Mutating a minibinder against the copper chaperone PCu(A)C

The target was the copper chaperone PCu(A)C from a Gemmatimonadota bacterium.

Target sequence: MRRVLLALGLAAACTGSDPLLERVRSAEVTIGDLDVARAYALPPFTDAPMPLYLTVTNRGATADTLVAVRGGEGFPAPMMHGSGMGMLDALPVPAGGALRLEPGALHLMFDPPLPPVARGDSIAVTLTFRRAGSVTIWAPVIGYDEVDAVREE

Starting binder: EIDYEKELIKYGVDKKMAKKIAKALDNIIEKQNASVDIFYSPSTKKPYAFLYNAKGNLQGAVKIDDKLINKIKDMSDDEITDTIYKLMKQ

Here is the predicted structure of the unmutated complex.
Amino acid sequence: MRRVLLALGLAAACTGSDPLLERVRSAEVTIGDLDVARAYALPPFTDAPMPLYLTVTNRGATADTLVAVRGGEGFPAPMMHGSGMGMLDALPVPAGGALRLEPGALHLMFDPPLPPVARGDSIAVTLTFRRAGSVTIWAPVIGYDEVDAVREE
Amino acid sequence: EIDYEKELIKYGVDKKMAKKIAKALDNIIEKQNASVDIFYSPSTKKPYAFLYNAKGNLQGAVKIDDKLINKIKDMSDDEITDTIYKLMKQ
């Protein structure tokens, strides 16, 4: 009984508690009524831009707007981009709602050239909101096959 | 839905080649049950095609530049499709 439980515990820890993926799920920063959470990036394909995703939840009664984004040391400022919409200058965060940057929809794009990026690295982005101000969140770099483990449902 | 020919022309791809590449992207989408988004890079000044699987997960990317165009300009539609897909996976 104890040996079986110990083996099951180890298997569950190995499969259900990857520290990198837990960093994505638990990463959250707050500024005013806004929560910025679930930030992650994917390693870029050869010579390609690098995508970064996150969610901004607005608990307040007043809409806000993401108006600027900056990268950390060694990284360019990423661009706000939408599938079929191109580059965007600003992204609304509805009152009582969310701005969701997700694969195949809205995202941040780091234009090359970039420093080397690998799974397990951490990418800083500083978000500037028109009303709330500026906040920095660290986005872990995860594998392409790990997106479903961190995707918001 | 995205009109790939129109998007590629917008970003400076010759009309004849934009049509051929758009057809190849449509074939990849159908064969792989996938989707493709076009991203224009201000830094490289070239469009990129980003390939997503049915779950919306990014699977590959290819730069649409003169190197690609010169590589595919004399290929058949099937050869262009295979070449672009292979390059996306690099």
């Amino acid at each position: 009984m104890r040996r079986v439980l110990l083996a099951l515990g180890l298997a569950a820890a190995c499969t259900g508690s990857d520290p990198l993926l837990e960093r994505v799920r638990s990463a959250e920063v707050t500024i005013g009524d806004l929560d910025v959470a679930r930030a992650y990036a994917l390693p870029p394909f050869t010579d390609a831009p690098m995508p970064l995703y996150l969610t901004v939840t607005n608990r307040g009664a007043t809409a806000d707007t993401l108006v600027a984004v900056r990268g950390g040391e060694g990284f360019p400022a990423p661009m706000m981009h939408g599938s079929g919409m191109g580059m965007l200058d600003a992204l609304p965060v509805p009152a009582g709602g969310a701005l969701r940057l997700e694969p195949g929809a809205l995202h941040l794009m780091f234009d090359p050239p970039l420093p080397p990026v690998a799974r397990g690295d951490s990418i800083a982005v500083t978000l500037t909101f028109r009303r709330a101000g500026s906040v920095t969140i660290w986005a872990p770099v995860i594998g392409y096959d790990e997106v479903d483990a961190v995707r918001e449902e | 839905e995205i009109d790939y020919e129109k998007e590629l022309i917008k970003y400076g791809v010759d009309k004849k080649m934009a049509k051929k590449i758009a057809k190849a992207l449509d074939n990849i989408i159908e064969k792989q049950n996938a989707s493709v988004d076009i991203f224009y890079s201000p830094s490289t000044k070239k469009p990129y095609a980003f390939l997503y699987n049915a779950k919306g997960n990014l699977q590959g990317a290819v730069k649409i530049d003169d190197k690609l165009i010169n590589k595919i300009k004399d290929m058949s539609d099937d050869e262009i499709t295979d070449t672009i897909y292979k390059l996306m996976k690099q």

All structures and binding effects described here were predicted by computer, and none was measured.

Round 1 tried F39E/Q59M, which was predicted to be harmless but no improvement, so the starting design remained the running best. Phe39, on the binder's first strand, had rested against the target's Pro49, Met79, His81 and Met109. Glutamate traded that packing for a hydrogen bond to His81, which may have compensated. On the third strand, Met59 only grazed the target's Phe45, as glutamine had.

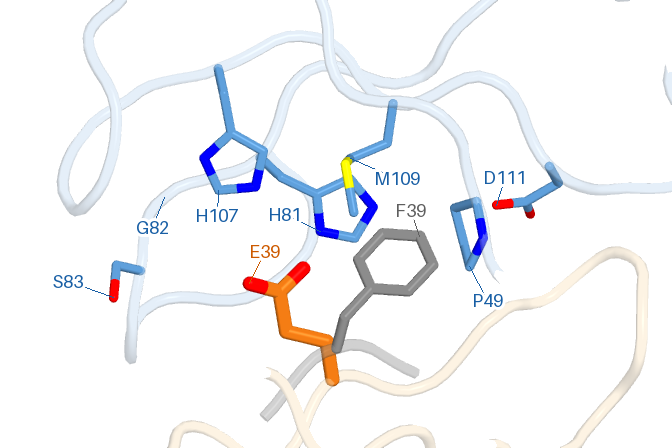
F39E near target residues Pro49, His81 and Met109, with the old side chain gray, the new one orange and the target's residues blue. Here and below, any dashes link polar atoms that lie close in one sampled model; the text counts only contacts that most of the models share.

In round 2, D37Y gave a predicted loss. Asp37, on the first strand, had hydrogen-bonded to the target's Ser83 and the backbone of Gly84. The tyrosine version could not be placed reliably on the target, so its contacts are unknown, but a bulky ring may be a poor substitute for a carboxylate beside this polar loop.

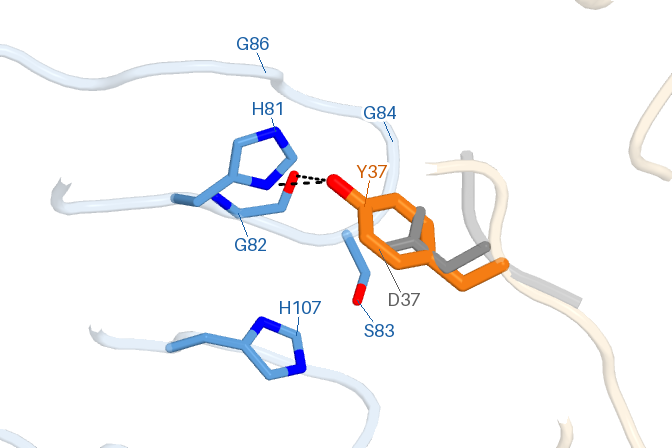
D37Y beside the target's Ser83 and Gly84.

Round 3 paired I2M/L58F and was expected to yield a weaker binder. Ile2, near the binder's N-terminus, had touched the target's Gly84, while the loop residue Leu58 had nestled against the target's Leu42, Phe45 and Tyr144. No trustworthy complex emerged. Phenylalanine may have been too large for that hydrophobic patch, though the two mutations were not separated.

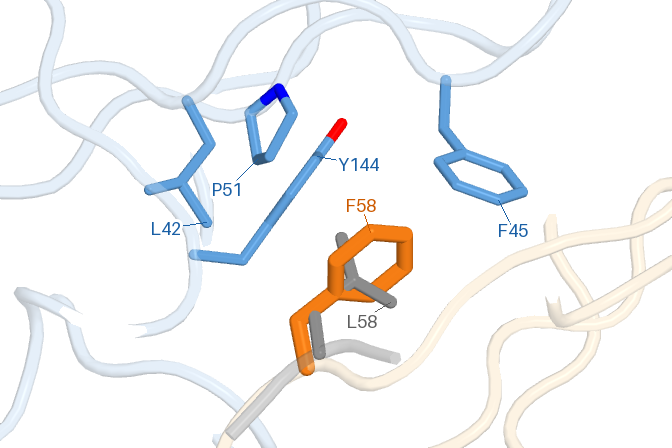
L58F with the target's Leu42, Phe45, Pro51 and Tyr144.

For round 4, I2M/S41G left predicted binding about level and was not kept. Met2 found no lasting contact, and glycine removed the first-strand hydrogen bond from Ser41 to the target's Asp111, although the binder's Pro42 now leaned on that aspartate. Since I2M was tolerated here, suspicion for round 3 shifted toward L58F.

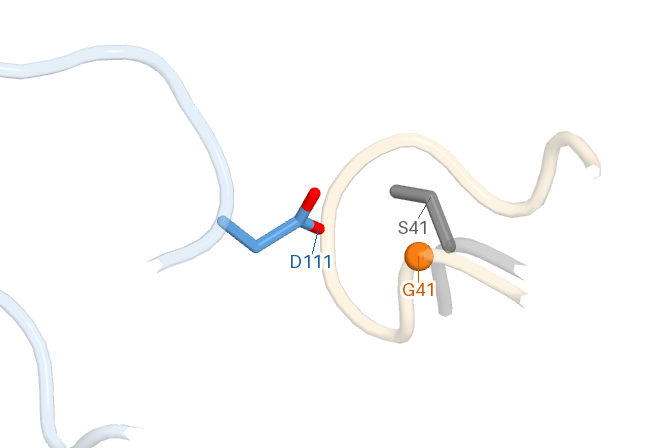
S41G next to the target's Asp111.

I2V/D37A, in round 5, was predicted to be harmful. The binding arrangement was too uncertain to read. Alanine cannot make the side-chain hydrogen bonds that the binder's Asp37 offered the target's Ser83 and Gly84. That seems a likelier cause than shortening Ile2, whose contact had appeared dispensable, but neither mutation was tried alone.

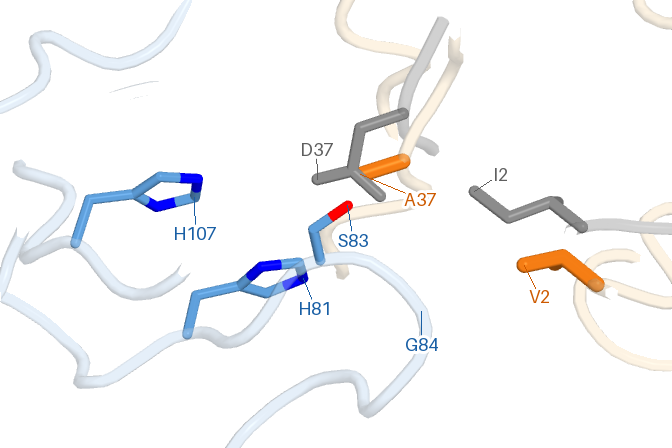
D37A and I2V, with the target's His81, Ser83, Gly84 and His107.

Round 6 combined F39E/L58V, for a large predicted loss. Again the model settled on no dependable complex. F39E had been tolerated in round 1, so valine may have been too short to reach the target's Leu42, Phe45 and Tyr144. Alternatively, thinning two hydrophobic patches at once may have been too much.

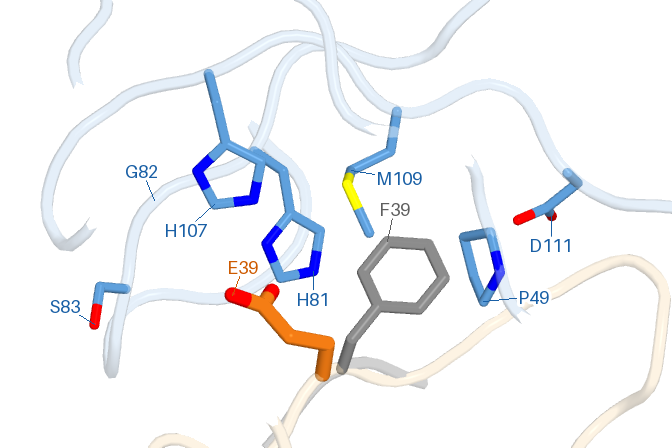
F39E among the target's Pro49, His81, Met109 and Asp111.

Round 7 brought F39Y/K55R, a predicted gain that became the running best. Tyr39 kept the ring against the target's Pro49, His81 and Met109, gave up Met79, and added a hydrogen bond to Asp111. In the binder loop, Arg55 retained lysine's salt bridge to the target's Asp148 and backbone hydrogen bond to Arg151. It also lay more snugly against Asp148, despite Arg151's positive charge nearby. Elsewhere, the binder's Gly56 gained a backbone hydrogen bond to the target's Gly104. Either mutation, or both, could have supplied the gain.

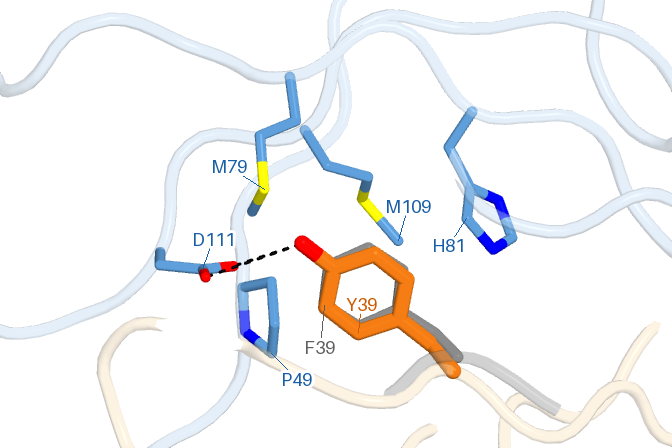
F39Y with the target's Pro49, Met79, His81, Met109 and Asp111.

With G60V in round 8, the design was expected to be a weaker binder. Glycine on the third strand had only brushed the target's Phe45, and valine made fuller contact. However, the binder's Tyr39 and Ser43 stopped packing against the target's Asp111, and the Gly56 backbone bond disappeared. The added bulk may have nudged the binder out of position.

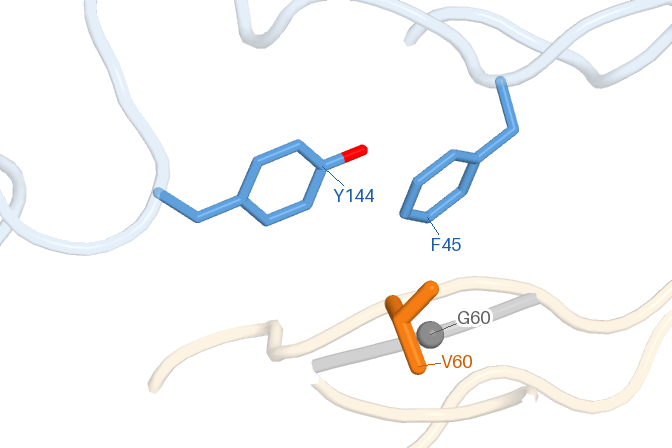
G60V near the target's Phe45 and Tyr144.

Round 9 introduced D37E/A54K, which was predicted to be helpful and replaced the running best. Glu37 touched the target's Ser83 and hydrogen-bonded to the Gly84 backbone, just as aspartate had. Loop position 54 had no persistent target contact as either alanine or lysine. The contacts do not explain this gain.

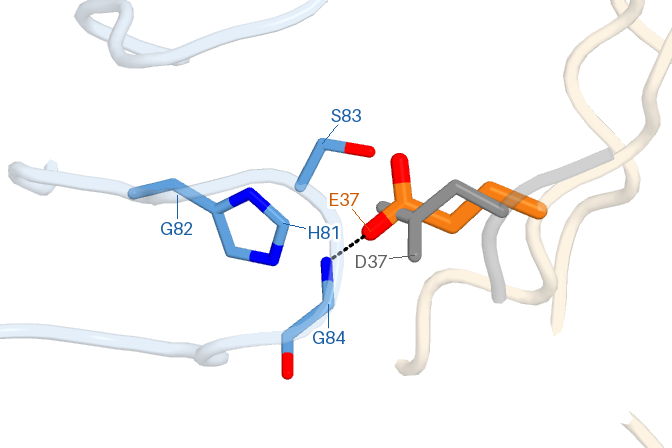
D37E alongside the target's His81, Ser83 and Gly84.

A large predicted loss followed Y39F/K63E in round 10. No reliable complex was obtained. Phenylalanine lacks the hydroxyl that let Tyr39 bond to the target's Asp111, while K63E put a negative charge on the third strand near the target's Asp47. Both are plausible costs, but earlier designs had bound in the model with Phe39, so the missing hydroxyl is unlikely to be the whole explanation.

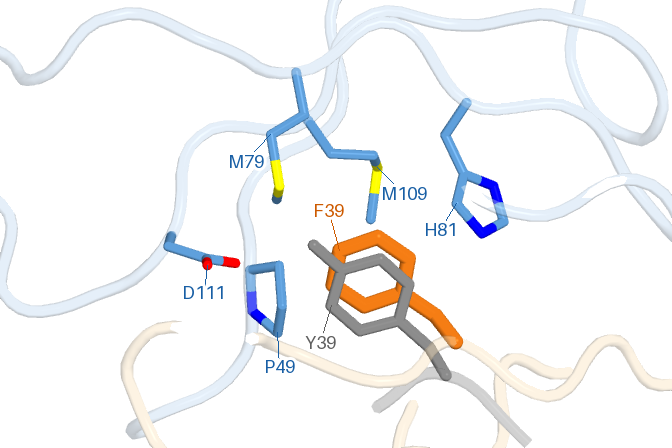
Y39F facing the target's Pro49, His81, Met109 and Asp111.

Round 11 tested Y48H/K89E and was expected to give a much weaker binder. Tyr48, on the second strand, had covered the target's Ala48 and Pro49, whereas the smaller, more polar histidine reached only Pro49. On the last helix, Glu89 lost lysine's faint touch with the target's Phe45. Reduced ring coverage may have mattered, as may adding negative charge against an acidic target.

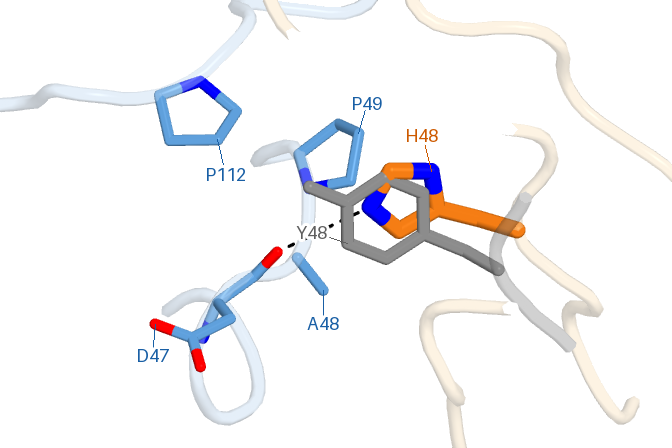
Y48H with the target's Asp47, Ala48, Pro49 and Pro112.

G56N, the mutation in round 12, was predicted to be harmless, without enough benefit to be kept. The binder loop's backbone hydrogen bond to the target's Gly104 gave way to packing between Asn56 and the same residue, apparently an even exchange.

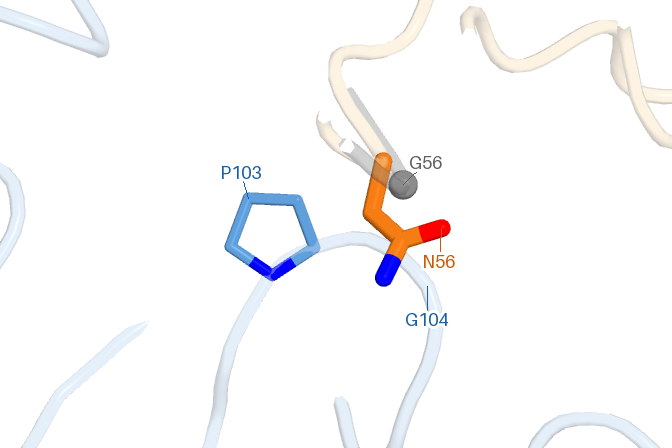
G56N beside the target's Pro103 and Gly104.

In round 13, R55K/Q90V was predicted to be very harmful. In the running best, Arg55 by then formed salt bridges with both Asp148 and Glu153 of the target. Lysine kept Asp148 but missed Glu153, perhaps because it lacks arginine's broad charged head. At the C-terminus, Val90 met the target's Phe45 and Tyr144 but lost a backbone hydrogen bond to Thr46. The blame could not be divided between them.

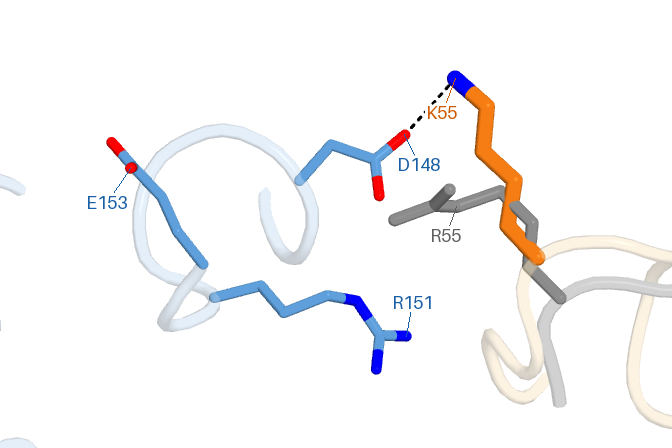
R55K with the target's Asp148, Arg151 and Glu153.

Round 14 made R55Y alone and produced a large predicted loss. Tyrosine preserved the backbone hydrogen bond to the target's Arg151, but an uncharged ring could form neither salt bridge. This isolated position 55 and suggested that its positive charge mattered beside the target's Asp148 and Glu153.

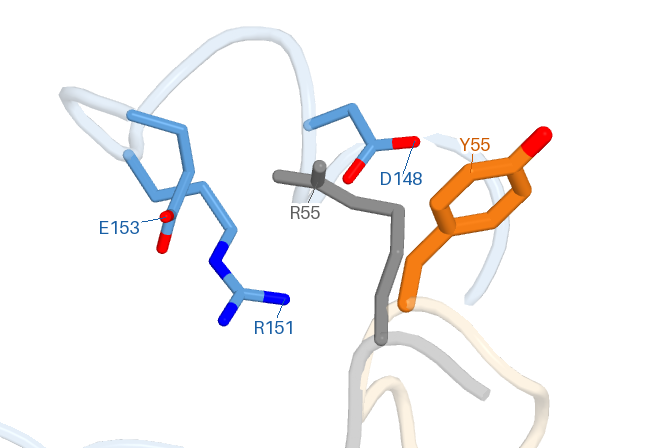
R55Y near the target's Asp148, Arg151 and Glu153.

Round 15 used L58I, which was expected to make a stronger binder and became the running best. Isoleucine touched the target's Phe45, Pro51 and Tyr144, the same residues leucine had by this stage, and the binder's Glu37 gained a hydrogen bond to the target's Ser83. The contacts explain little, but isoleucine may fit better by branching differently at the same size, unlike the phenylalanine and valine tried earlier.

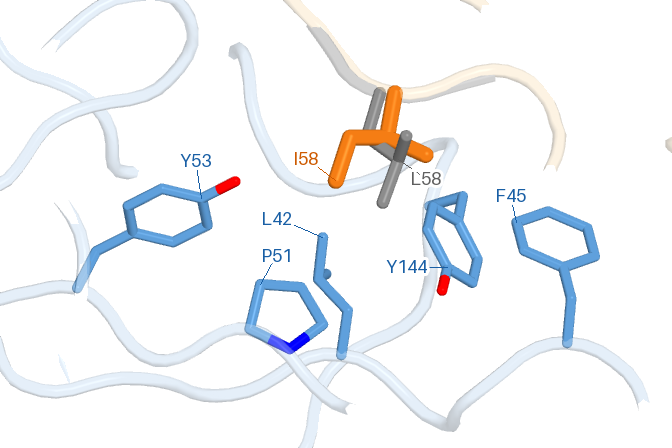
L58I among the target's Phe45, Pro51 and Tyr144.

Round 16 paired Y48M/N57I, with a large predicted loss. Met48 kept contact with the target's Ala48 but not Pro49. In the binder loop, Ile57 still touched the target's Val147 but could not reproduce asparagine's hydrogen bonds to Asp148 and Arg151. Losing the ring, the polar amide or both could account for the result.

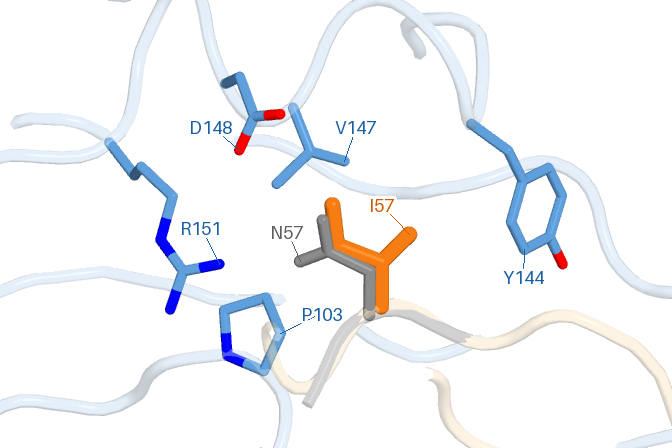
N57I with the target's Val147, Asp148 and Arg151.

The best design overall came from round 15 and carried D37E/F39Y/A54K/K55R/L58I. It was expected to be a much stronger binder than the starting design, and its interface was modelled with confidence.

Final binder: EIDYEKELIKYGVDKKMAKKIAKALDNIIEKQNASVEIYYSPSTKKPYAFLYNKRGNIQGAVKIDDKLINKIKDMSDDEITDTIYKLMKQ

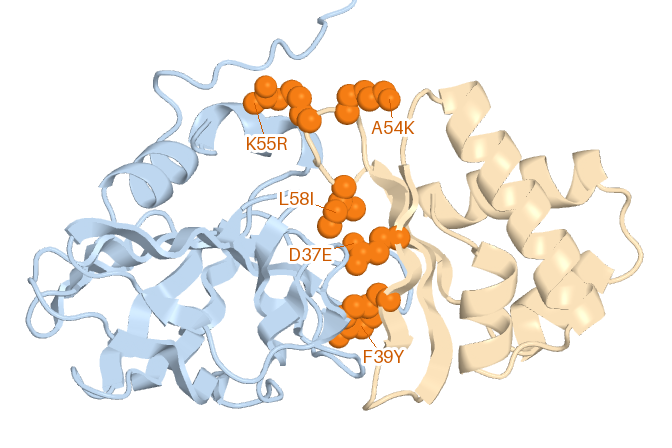
The whole final complex, with the target pale blue, the binder pale orange and the side chains that differ from the start as orange spheres.

For this target, the predictions favor arginine at binder position 55, reaching the target's Asp148 and Glu153, and a medium-sized hydrophobe at 58, preferably isoleucine, against Phe45, Pro51 and Tyr144. They favor a carboxylate at 37 beside the target's Ser83 and Gly84, and tyrosine at 39, which combines ring packing with a hydrogen bond to Asp111. The binder's Tyr48 over the target's Pro49, and its Asn57 bonded to Asp148 and Arg151, also look worth keeping, although they were only changed alongside other mutations. Binder positions 2, 41, 56 and 59 tolerated at least one substitution.

The predictions argue against an uncharged ring at 55, tyrosine at 37 and added bulk at 60. With less certainty, they also discourage alanine at 37, a larger or smaller side chain at 58, and new acidic residues at 63 or 89.